Designing a nanobody against a bacterial HAD-superfamily hydrolase

The target was a bacterial HAD-superfamily hydrolase of subfamily IA, variant 3, possibly a single domain of it: MSNPSSAKWGALFDWDGVIIDSSTHHEESWERLAREIAKPLPEGHFKMSFGRKNEFIIPEILDWTKEETRIRELSLRKEALYREVVAERGVEPLPGVRTWLDRLREAGIPCAIGSSTHLANIQLSLGMIGLGEYFSAMVTSEDVKHGKPHPDVFLTAAAKLGAEPTRCVVFEDALVGIQAARAGGMKVVGVATTHPPEELAMADVVVHRLDELQVAQLTALFA

The starting nanobody, numbered sequentially like the target, was: QVQLQESGGGLVQPGGSLRLSCAASGFTFSKAVMYWVRQAPEKGLEWVSTIFPDGDSIYYKDSVKGRFTVSRDNAKNTLYLQMNSLKPEDAAQYYCAKETKNGIISPANSGSRGQGTQVTVSS

A model of the two together, with the target as the first chain:
């Protein structure tokens, strides 16, 4: 019998680069959009975009437009292209993800998604990889006004789980996502899928794969 | 209670066609993302296609693109899969599935799929 009051915490997962192996799909979708509208992609744009919402990327990183209606149109089109790439190439869970989700479920740790991507992207990917039963809640770009590094996405996910932010662990591969977790008063595991582990040093724990983790290790963060 | 009932499977020769239907009840079909998945003997479930509520956002596994067409009739609460140019590797039990409650989706692992319909392709 578990001791839920002393062991309970909430697990909040970024999606891209944490649950699914989708970096190249996203990069291709920006390349397709740029070609479609004949706009340049600045050098280094993709690395700078990790973890951010399209409403930041399009005007601030890409400098394509500042007009809100046009930003929304381009954002919707970019994610439609992303879904086409995902359907063409397929997408897989990252290695070790299912094992880690199984451990959390067995320990009674509730899980939620907190992502900068669009809802339809996750709906497509979950249908392809079949991991939806592990998650009790989902927060996507549409649910929040402010994107990472603002903590809004993870604070909203914690609220949907009924968990205190100070009793949550965020799983993130992006620097702005780690910053968002810390700004929300949360513990954070950096997952070195898109960045080398030394670039994630501000996280409480850094791993290459989620199955390197044990539940007791993370529970100890709240001691 | 969610109910999904697949029909239209059968035996065809390579190059043949079949049309599968999925009758849905117990949920708001017109608002649900719907899926076709399949399972061959000794294999896991494999995603085939996704169709969004608008009927225009449709995605296919690459190996079936151009040969399979998914559609939905929201007035009849029915999902369809037209399968043309069938190949031996398409032989499987085919299931329709719906997204789960609260937007969390697991068509392969939820009680939100039907009993399936068998497609057999014999040379």
């Amino acid at each position: 019998m578990s001791n839920p009051s002393s062991a309970k915490w909430g697990a909040l997962f970024d999606w891209d680069g944490v649950i699914i192996d989708s970096s190249t799909h996203h990069e291709e979708s920006w390349e397709r959009l740029a070609r479609e509208i004949a706009k340049p992609l600045p050098e280094g744009h993709f690395k700078m975009s990790f973890g951010r919402k399209n409403e930041f990327i399009i005007p601030e990183i890409l400098d394509w437009t500042k007009e809100e209606t046009r930003i929304r149109e381009l954002s919707l089109r970019k994610e439609a292209l992303y879904r086409e790439v995902v359907a063409e190439r397929g997408v897989e869970p990252l290695p070790g993800v299912r094992t880690w989700l199984d451990r959390l479920r067995e320990a009674g740790i509730p899980c939620a998604i907190g992502s900068s991507t669009h809802l339809a992207n996750i709906q497509l990917s979950l249908g392809m990889i079949g991991l939806g039963e592990y998650f009790s809640a989902m927060v996507t770009s549409e649910d929040v006004k402010h994107g990472k590094p603002h903590p809004d996405v993870f604070l909203t996910a914690a609220a949907k789980l009924g968990a205190e932010p100070t009793r949550c662990v965020v799983f993130e591969d992006a620097l702005v996502g780690i910053q968002a977790a810390r700004a929300g008063g949360m513990k954070v595991v950096g997952v070195a899928t898109t960045h080398p582990p030394e670039e994630l040093a501000m996280a409480d724990v850094v791993v290459h794969r989620l199955d390197e983790l044990q539940v007791a290790q993370l529970t100890a963060l709240f001691a | 209670q969610v109910q999904l009932q697949e029909s239209g499977g059968g035996l065809v020769q390579p190059g043949g066609s079949l049309r599968l239907s999925c009758a849905a009840s117990g949920f708001t079909f017109s608002k649900a993302v719907m899926y076709w998945v399949r399972q061959a003997p000794e294999k896991g479930l494999e995603w085939v296609s996704t169709i969004f509520p608008d009927g225009d956002s449709i995605y296919y596994k690459d190996s079936v693109k151009g040969r399979f067409t998914v559609s939905r009739d929201n007035a009849k609460n029915t999902l369809y899969l037209q399968m043309n140019s069938l190949k031996p590797e398409d032989a499987a039990q085919y299931y329709c599935a719906k997204e789960t409650k609260n937007g969390i989706i697991s068509p392969a692992n939820s009680g939100s799929r039907g009993q399936g319909t068998q497609v057999t392709v014999s040379s």

All structures and binding effects described here were predicted by computation rather than measured.

The first trial made the replacement F52S in the binder's CDR2, where Phe52 rested against Ala120 and Gln123 on a target helix. The predicted verdict was a large loss, and the starting design remained the incumbent. The variant could not be placed on the target with confidence. Serine is small and polar, so it probably left bare the helix surface that the phenyl ring had covered.

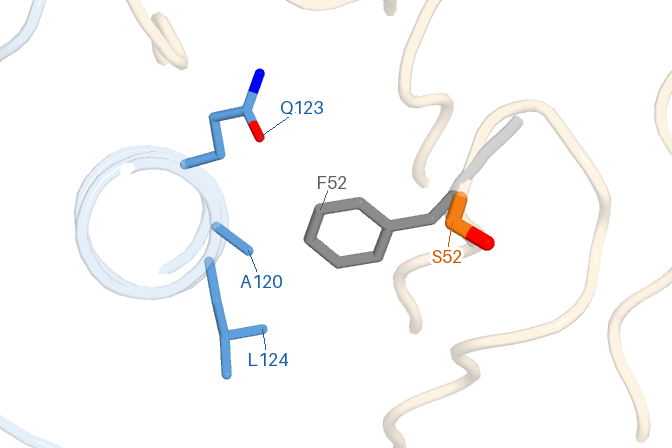
F52S laid onto the earlier pose, with the old side chain in gray, the new one in orange, and target residues Ala120, Gln123 and Leu124 in blue. Dashes in these pictures mark polar contacts in a single prediction; some don't hold up in repeat predictions, and the text doesn't count them.

Next came Y59R, also in CDR2. Tyr59 hydrogen-bonded to the target's Arg83 and lay against that residue, Glu84, Ala87 and Leu124. With Y59R in place, the binder was predicted to fall far short of the incumbent. No reliable binding arrangement emerged. Arginine removed the ring and would have brought a positive charge near Arg83, either of which could have hurt.

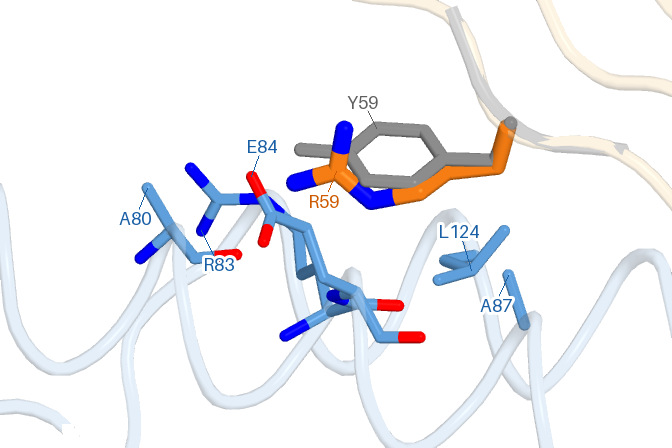
Y59R laid onto the earlier pose, near target residues Arg83, Glu84, Ala87 and Leu124.

Y59G was then paired with E99Y, changing both that tyrosine and Glu99 in CDR3, which hydrogen-bonded to the target's Gln123. This variant was a much weaker binder than the incumbent in the prediction, and its position on the target was uncertain. Glycine offers no side chain for packing, and tyrosine is a bulky substitute for a carboxylate, but the two effects could not be separated.

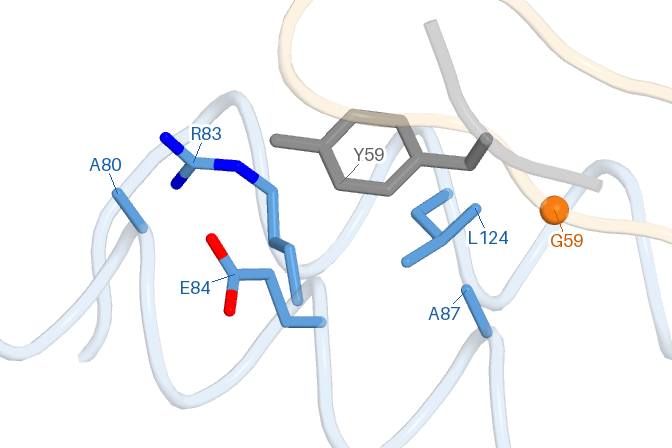
Y59G with target residues Arg83, Glu84, Ala87 and Leu124.

Y59I put a branched hydrocarbon where the tyrosine had reached across the target's Arg83, Glu84, Ala87 and Leu124. Versus the incumbent, the variant was expected to bind far more weakly. It yielded no trustworthy complex. Hydrophobicity alone was apparently not enough here, since isoleucine has neither the flat face nor the hydroxyl of tyrosine.

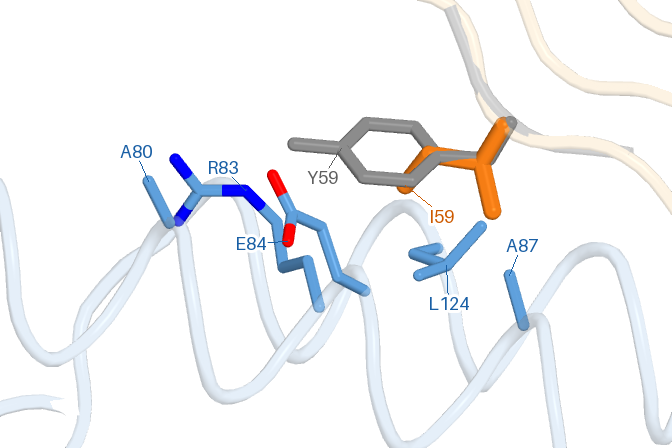
Y59I laid onto the earlier pose, beside target residues Arg83, Glu84, Ala87 and Leu124.

The next trial combined I105P and S106N in CDR3. Ile105 touched the target's Leu126 and shared a backbone-to-backbone hydrogen bond with Gly132, while Ser106 sat against Gly132 and Glu133. The computed verdict was a large gain, and the pair was carried forward in a new incumbent. Pro105 lacked the backbone bond but contacted Gln123, Leu126 and Gly127, and Asn106 kept the partners of the serine. The binder's framework residue Trp47 lost its contact with Gly127. Proline may have stiffened the loop in a shape that suited the helix, though neither replacement could be credited alone.

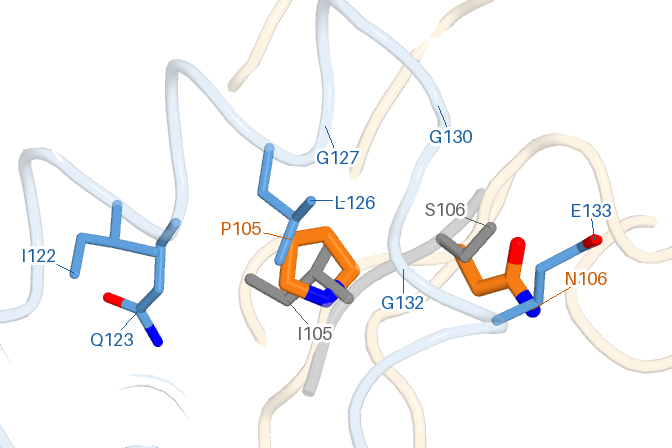
I105P and S106N with target residues Gln123, Leu126, Gly127, Gly132 and Glu133.

S57E changed a CDR2 serine that had no lasting contact with the target. With it in place, the binder appeared to match the incumbent in predicted binding, and the replacement was not kept. Glu57 formed a salt bridge with the target's Arg83, and the binder's Val33 came against Gln123. Pairing charges means stripping some water from both, a cost that may have cancelled the attraction.

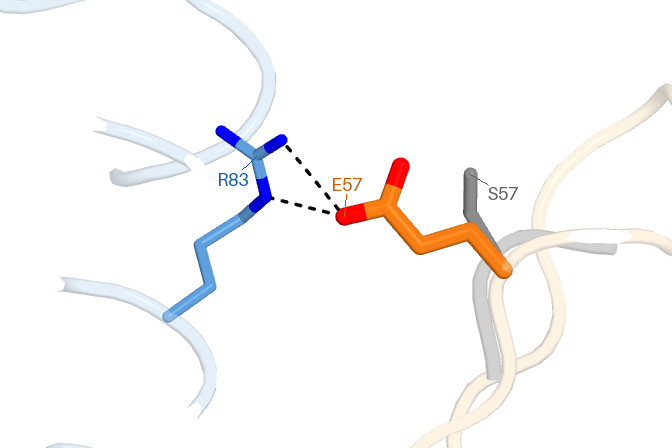
S57E beside the target's Arg83.

F52V exchanged the binder's ring over the target's Ala120 and Gln123 for a short, branched side chain. The variant was modelled as a far weaker binder than the incumbent, and it could not be positioned reliably. Valine is nonpolar, unlike the serine tried earlier, so this site probably depended on size and shape as well as oiliness.

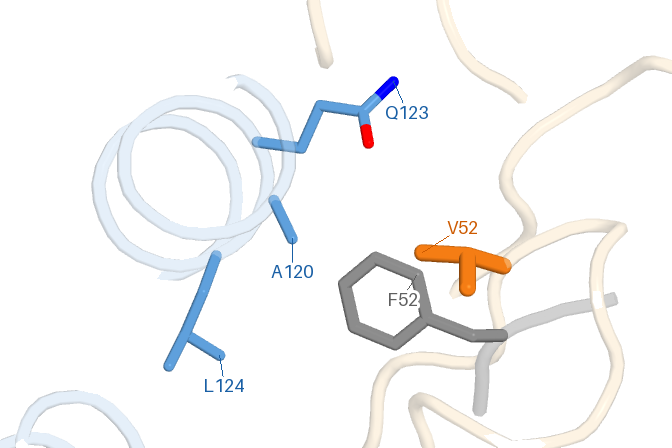
F52V with target residues Ala120, Gln123 and Leu124.

Y59W offered a different aromatic to the patch of Arg83, Glu84, Ala87 and Leu124 that the binder's Tyr59 covered. Versus the incumbent, it was predicted to be much the weaker binder. No dependable complex was found. Tryptophan is wider than tyrosine and has no hydroxyl, so it may have been unable to reproduce either the fit or the hydrogen bond to Arg83.

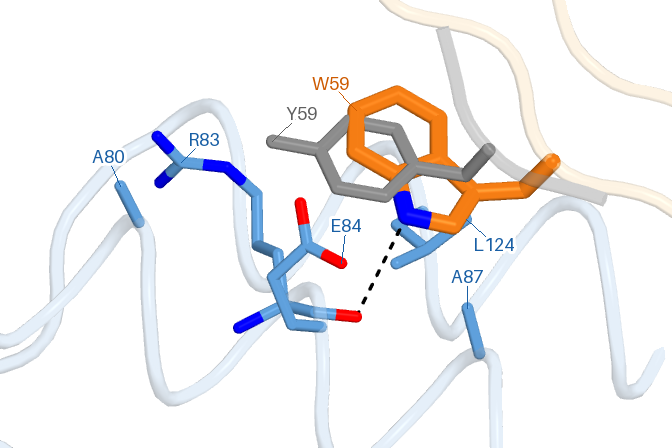
Y59W with target residues Arg83, Glu84, Ala87 and Leu124.

Y35H and I104Y were tried together. In CDR1, Tyr35 hydrogen-bonded to the backbone of the target's Gln123 and leaned on Gly127. In CDR3, Ile104 nestled among the target's Gly132, Ser136, Ala137 and Met138. The predicted verdict was a heavy loss against the incumbent. His35 still touched Gly127 but made no hydrogen bond, and Tyr104 reached only Ala137. The binder's Glu99 also lost its bond to Gln123, and Pro105 came away from Gln123 and Leu126. Histidine may have been too short, or tyrosine too bulky for its niche, and the trial could not tell these apart.

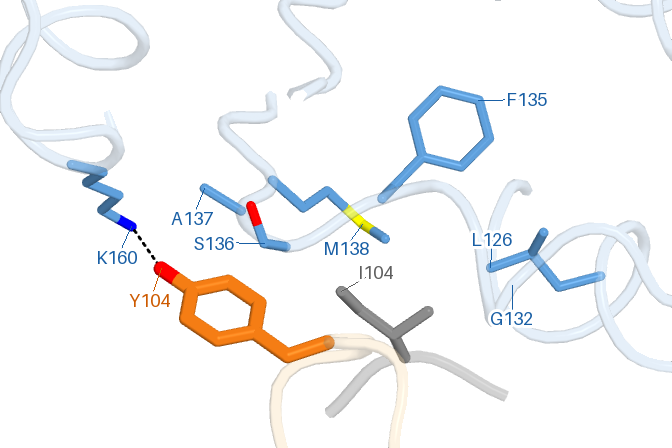
I104Y with target residues Gly132, Phe135, Ser136, Ala137 and Met138.

Another pair, Y35R and N102Q, replaced the tyrosine at the target's Gln123 and Gly127 along with a CDR3 asparagine that only grazed Ser136. With both in place, the binder was computed to underperform the incumbent by a wide margin. Its placement was too uncertain to read contacts from. A flexible, charged arginine was plausibly a poor substitute for a ring lying against the helix backbone, although Gln102 may have contributed.

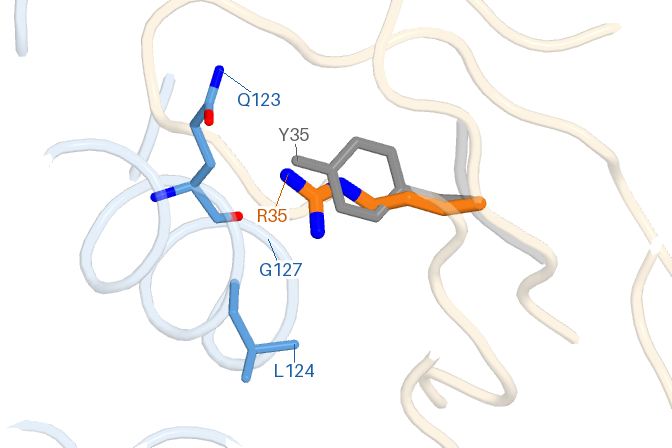
Y35R laid onto the earlier pose, near target residues Gln123, Leu124 and Gly127.

P105Y altered the CDR3 proline that contacted the target's Gln123, Leu126 and Gly127. The variant was a weaker binder than the incumbent in the prediction. Tyr105 kept only Gly127, and the surrounding contacts shifted. The binder's Trp47 traded Ala87 for Gly127, Asn102 bonded to the Ser136 backbone, Ile104 reached Leu126, and Pro107 left Gly127. The compact proline probably seated the loop against the helix better than a long aromatic could.

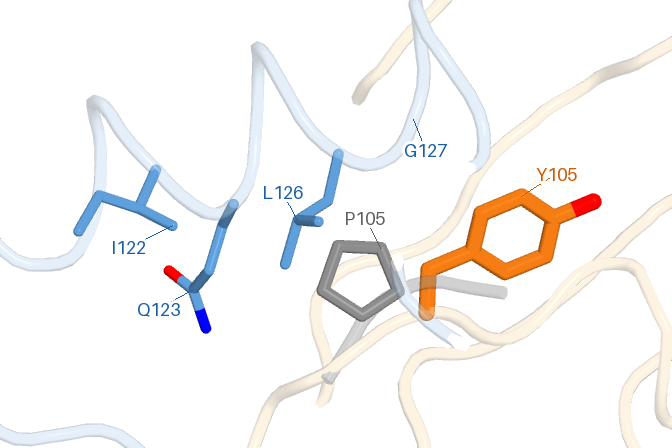
P105Y with target residues Gln123, Leu126 and Gly127.

A32Y in CDR1 and D56I in CDR2 changed two residues that did not consistently touch the target. Versus the incumbent, the variant was expected to be about an equally good binder, and neither replacement was retained. Tyr32 and Ile56 made no stable contact either, so the added nonpolar surface probably had nothing to pack against.

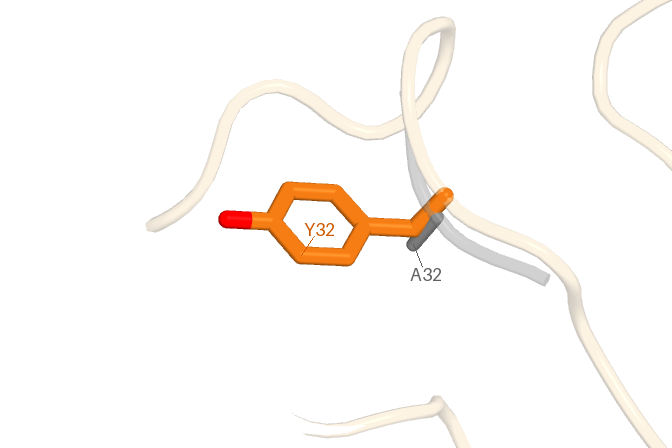
A32Y, with no target residue near enough to draw.

T100N replaced a CDR3 threonine that likewise had no persistent partner on the target. The computed verdict was a gain, and this variant became the incumbent. Asn100 made no steady contact with the target, so the contacts did not explain the result. An effect on the loop's preferred shape was one possibility.

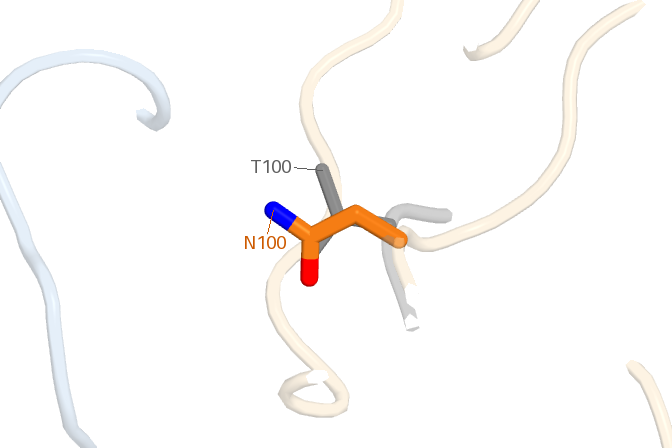
T100N, with no target residue close enough to show.

F52I placed isoleucine where the binder's Phe52 met the target's Ala120 and Gln123. With it in place, the binder was predicted to underperform the incumbent. Ile52 held on to Ala120 but not Gln123. Elsewhere, the binder's Val33 touched Gln123, Asp62 touched Glu88, and Asn106 bonded to the Glu133 backbone, without making up the difference. Together with the serine and valine results, this suggested that the breadth of the phenyl ring mattered.

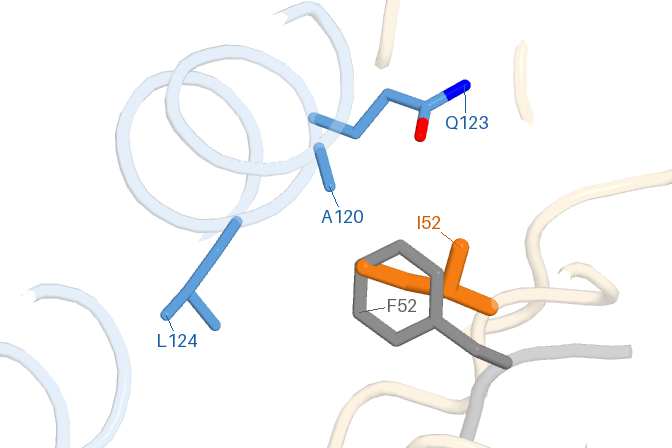
F52I with target residues Ala120, Gln123 and Leu124.

P107F changed a CDR3 proline that had touched the target's Gly127 in the starting design but had no firm contact in the incumbent. The variant was modelled as a stronger binder and took over as the incumbent. Phe107 lay against Gly127, the backbone of the binder's Gly103 gained a hydrogen bond to Gln123, and Ala108 met Glu133. A glycine leaves a flat, open spot on a helix, which the ring probably covered well. Removing the proline may also have let the loop settle closer.

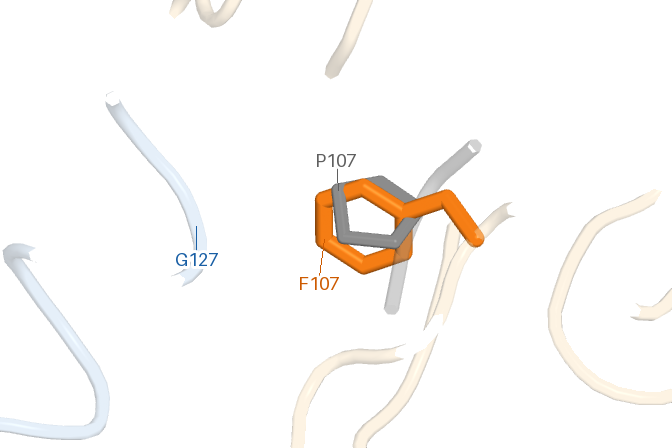
P107F beside the target's Gly127.

Y59A trimmed the binder's tyrosine at Arg83, Glu84, Ala87 and Leu124 to a methyl group. Versus the incumbent, this was predicted to be the weaker binder. Ala59 touched only Ala87, while the binder's Tyr35 lost Gly127 and Glu99 lost its bond to Gln123. New contacts from the binder's Phe52 to Leu124, and hydrogen bonds from its Lys65 to the backbones of Ala87 and Glu88, did not compensate. Alanine was probably too small to span the two helical segments as tyrosine had. The loss was milder than in earlier trials at this position, but the incumbent had changed, so alanine was not necessarily the better substitute.

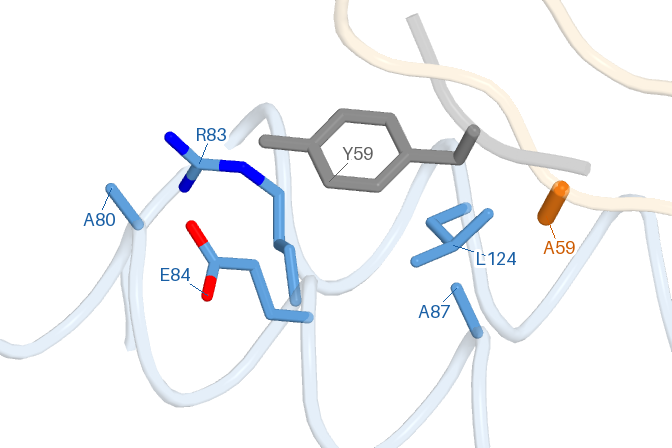
Y59A with target residues Arg83, Glu84, Ala87 and Leu124.

K101E reversed the charge of a CDR3 lysine with no regular contact on the target. The variant was about the same as the incumbent in computed binding and was not adopted. Glu101 found no steady partner either, which suggested that charge at this position mattered little.

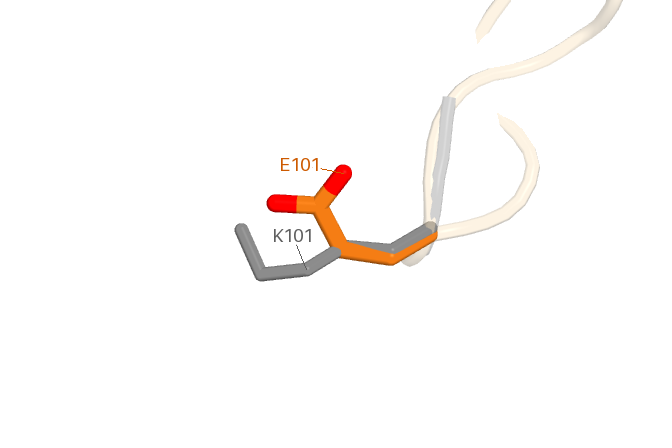
K101E, with no target residue within drawing range.

The best design overall carried T100N, I105P, S106N and P107F, all in CDR3. It had a confidently modelled interface and was predicted to bind far better than the starting nanobody. Its sequence was: QVQLQESGGGLVQPGGSLRLSCAASGFTFSKAVMYWVRQAPEKGLEWVSTIFPDGDSIYYKDSVKGRFTVSRDNAKNTLYLQMNSLKPEDAAQYYCAKENKNGIPNFANSGSRGQGTQVTVSS

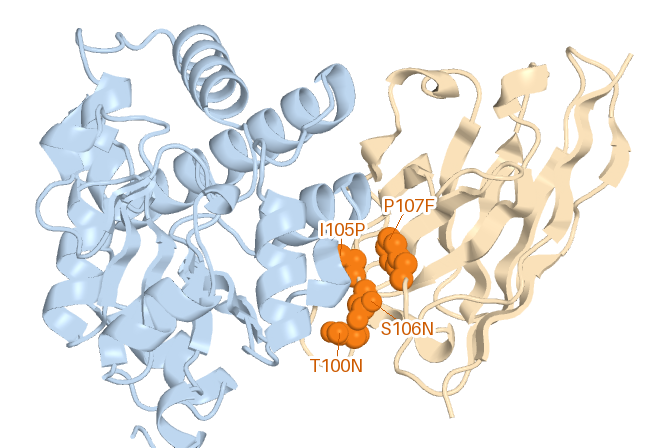
The final complex, with the target in pale blue, the binder in pale orange, and the side chains that differ from the start as orange spheres.

For this target, the predictions favored a binder that covered the helix from Ala120 to Met128 with aromatic side chains. Phe52 lay over Ala120 and Gln123, while Tyr59 linked Leu124 to the helix bearing Arg83 and hydrogen-bonded to that arginine. The binder's Trp47 and Thr50 added packing but were never varied. The target's Gln123 was a hub for hydrogen bonds from Tyr35, Glu99 and the Gly103 backbone, although Tyr35 and Glu99 were changed only alongside other residues.

In CDR3, the predictions favored a compact proline at 105, introduced together with Asn106, an aromatic ring at 107 over the target's Gly127, and, for unclear reasons, asparagine at 100. The branched, nonpolar Ile104 stayed against the target's loop and strand from Gly132 to Met138. They argued against smaller side chains at 52, any of the tested substitutes for Tyr59, and tyrosine at 105, with less certain warnings against tyrosine at 104 or replacing Tyr35 and Glu99. An extra salt bridge at the edge brought no clear benefit. The best predicted binding came from keeping the aromatic contacts of CDR1 and CDR2 and fitting CDR3 closely around them.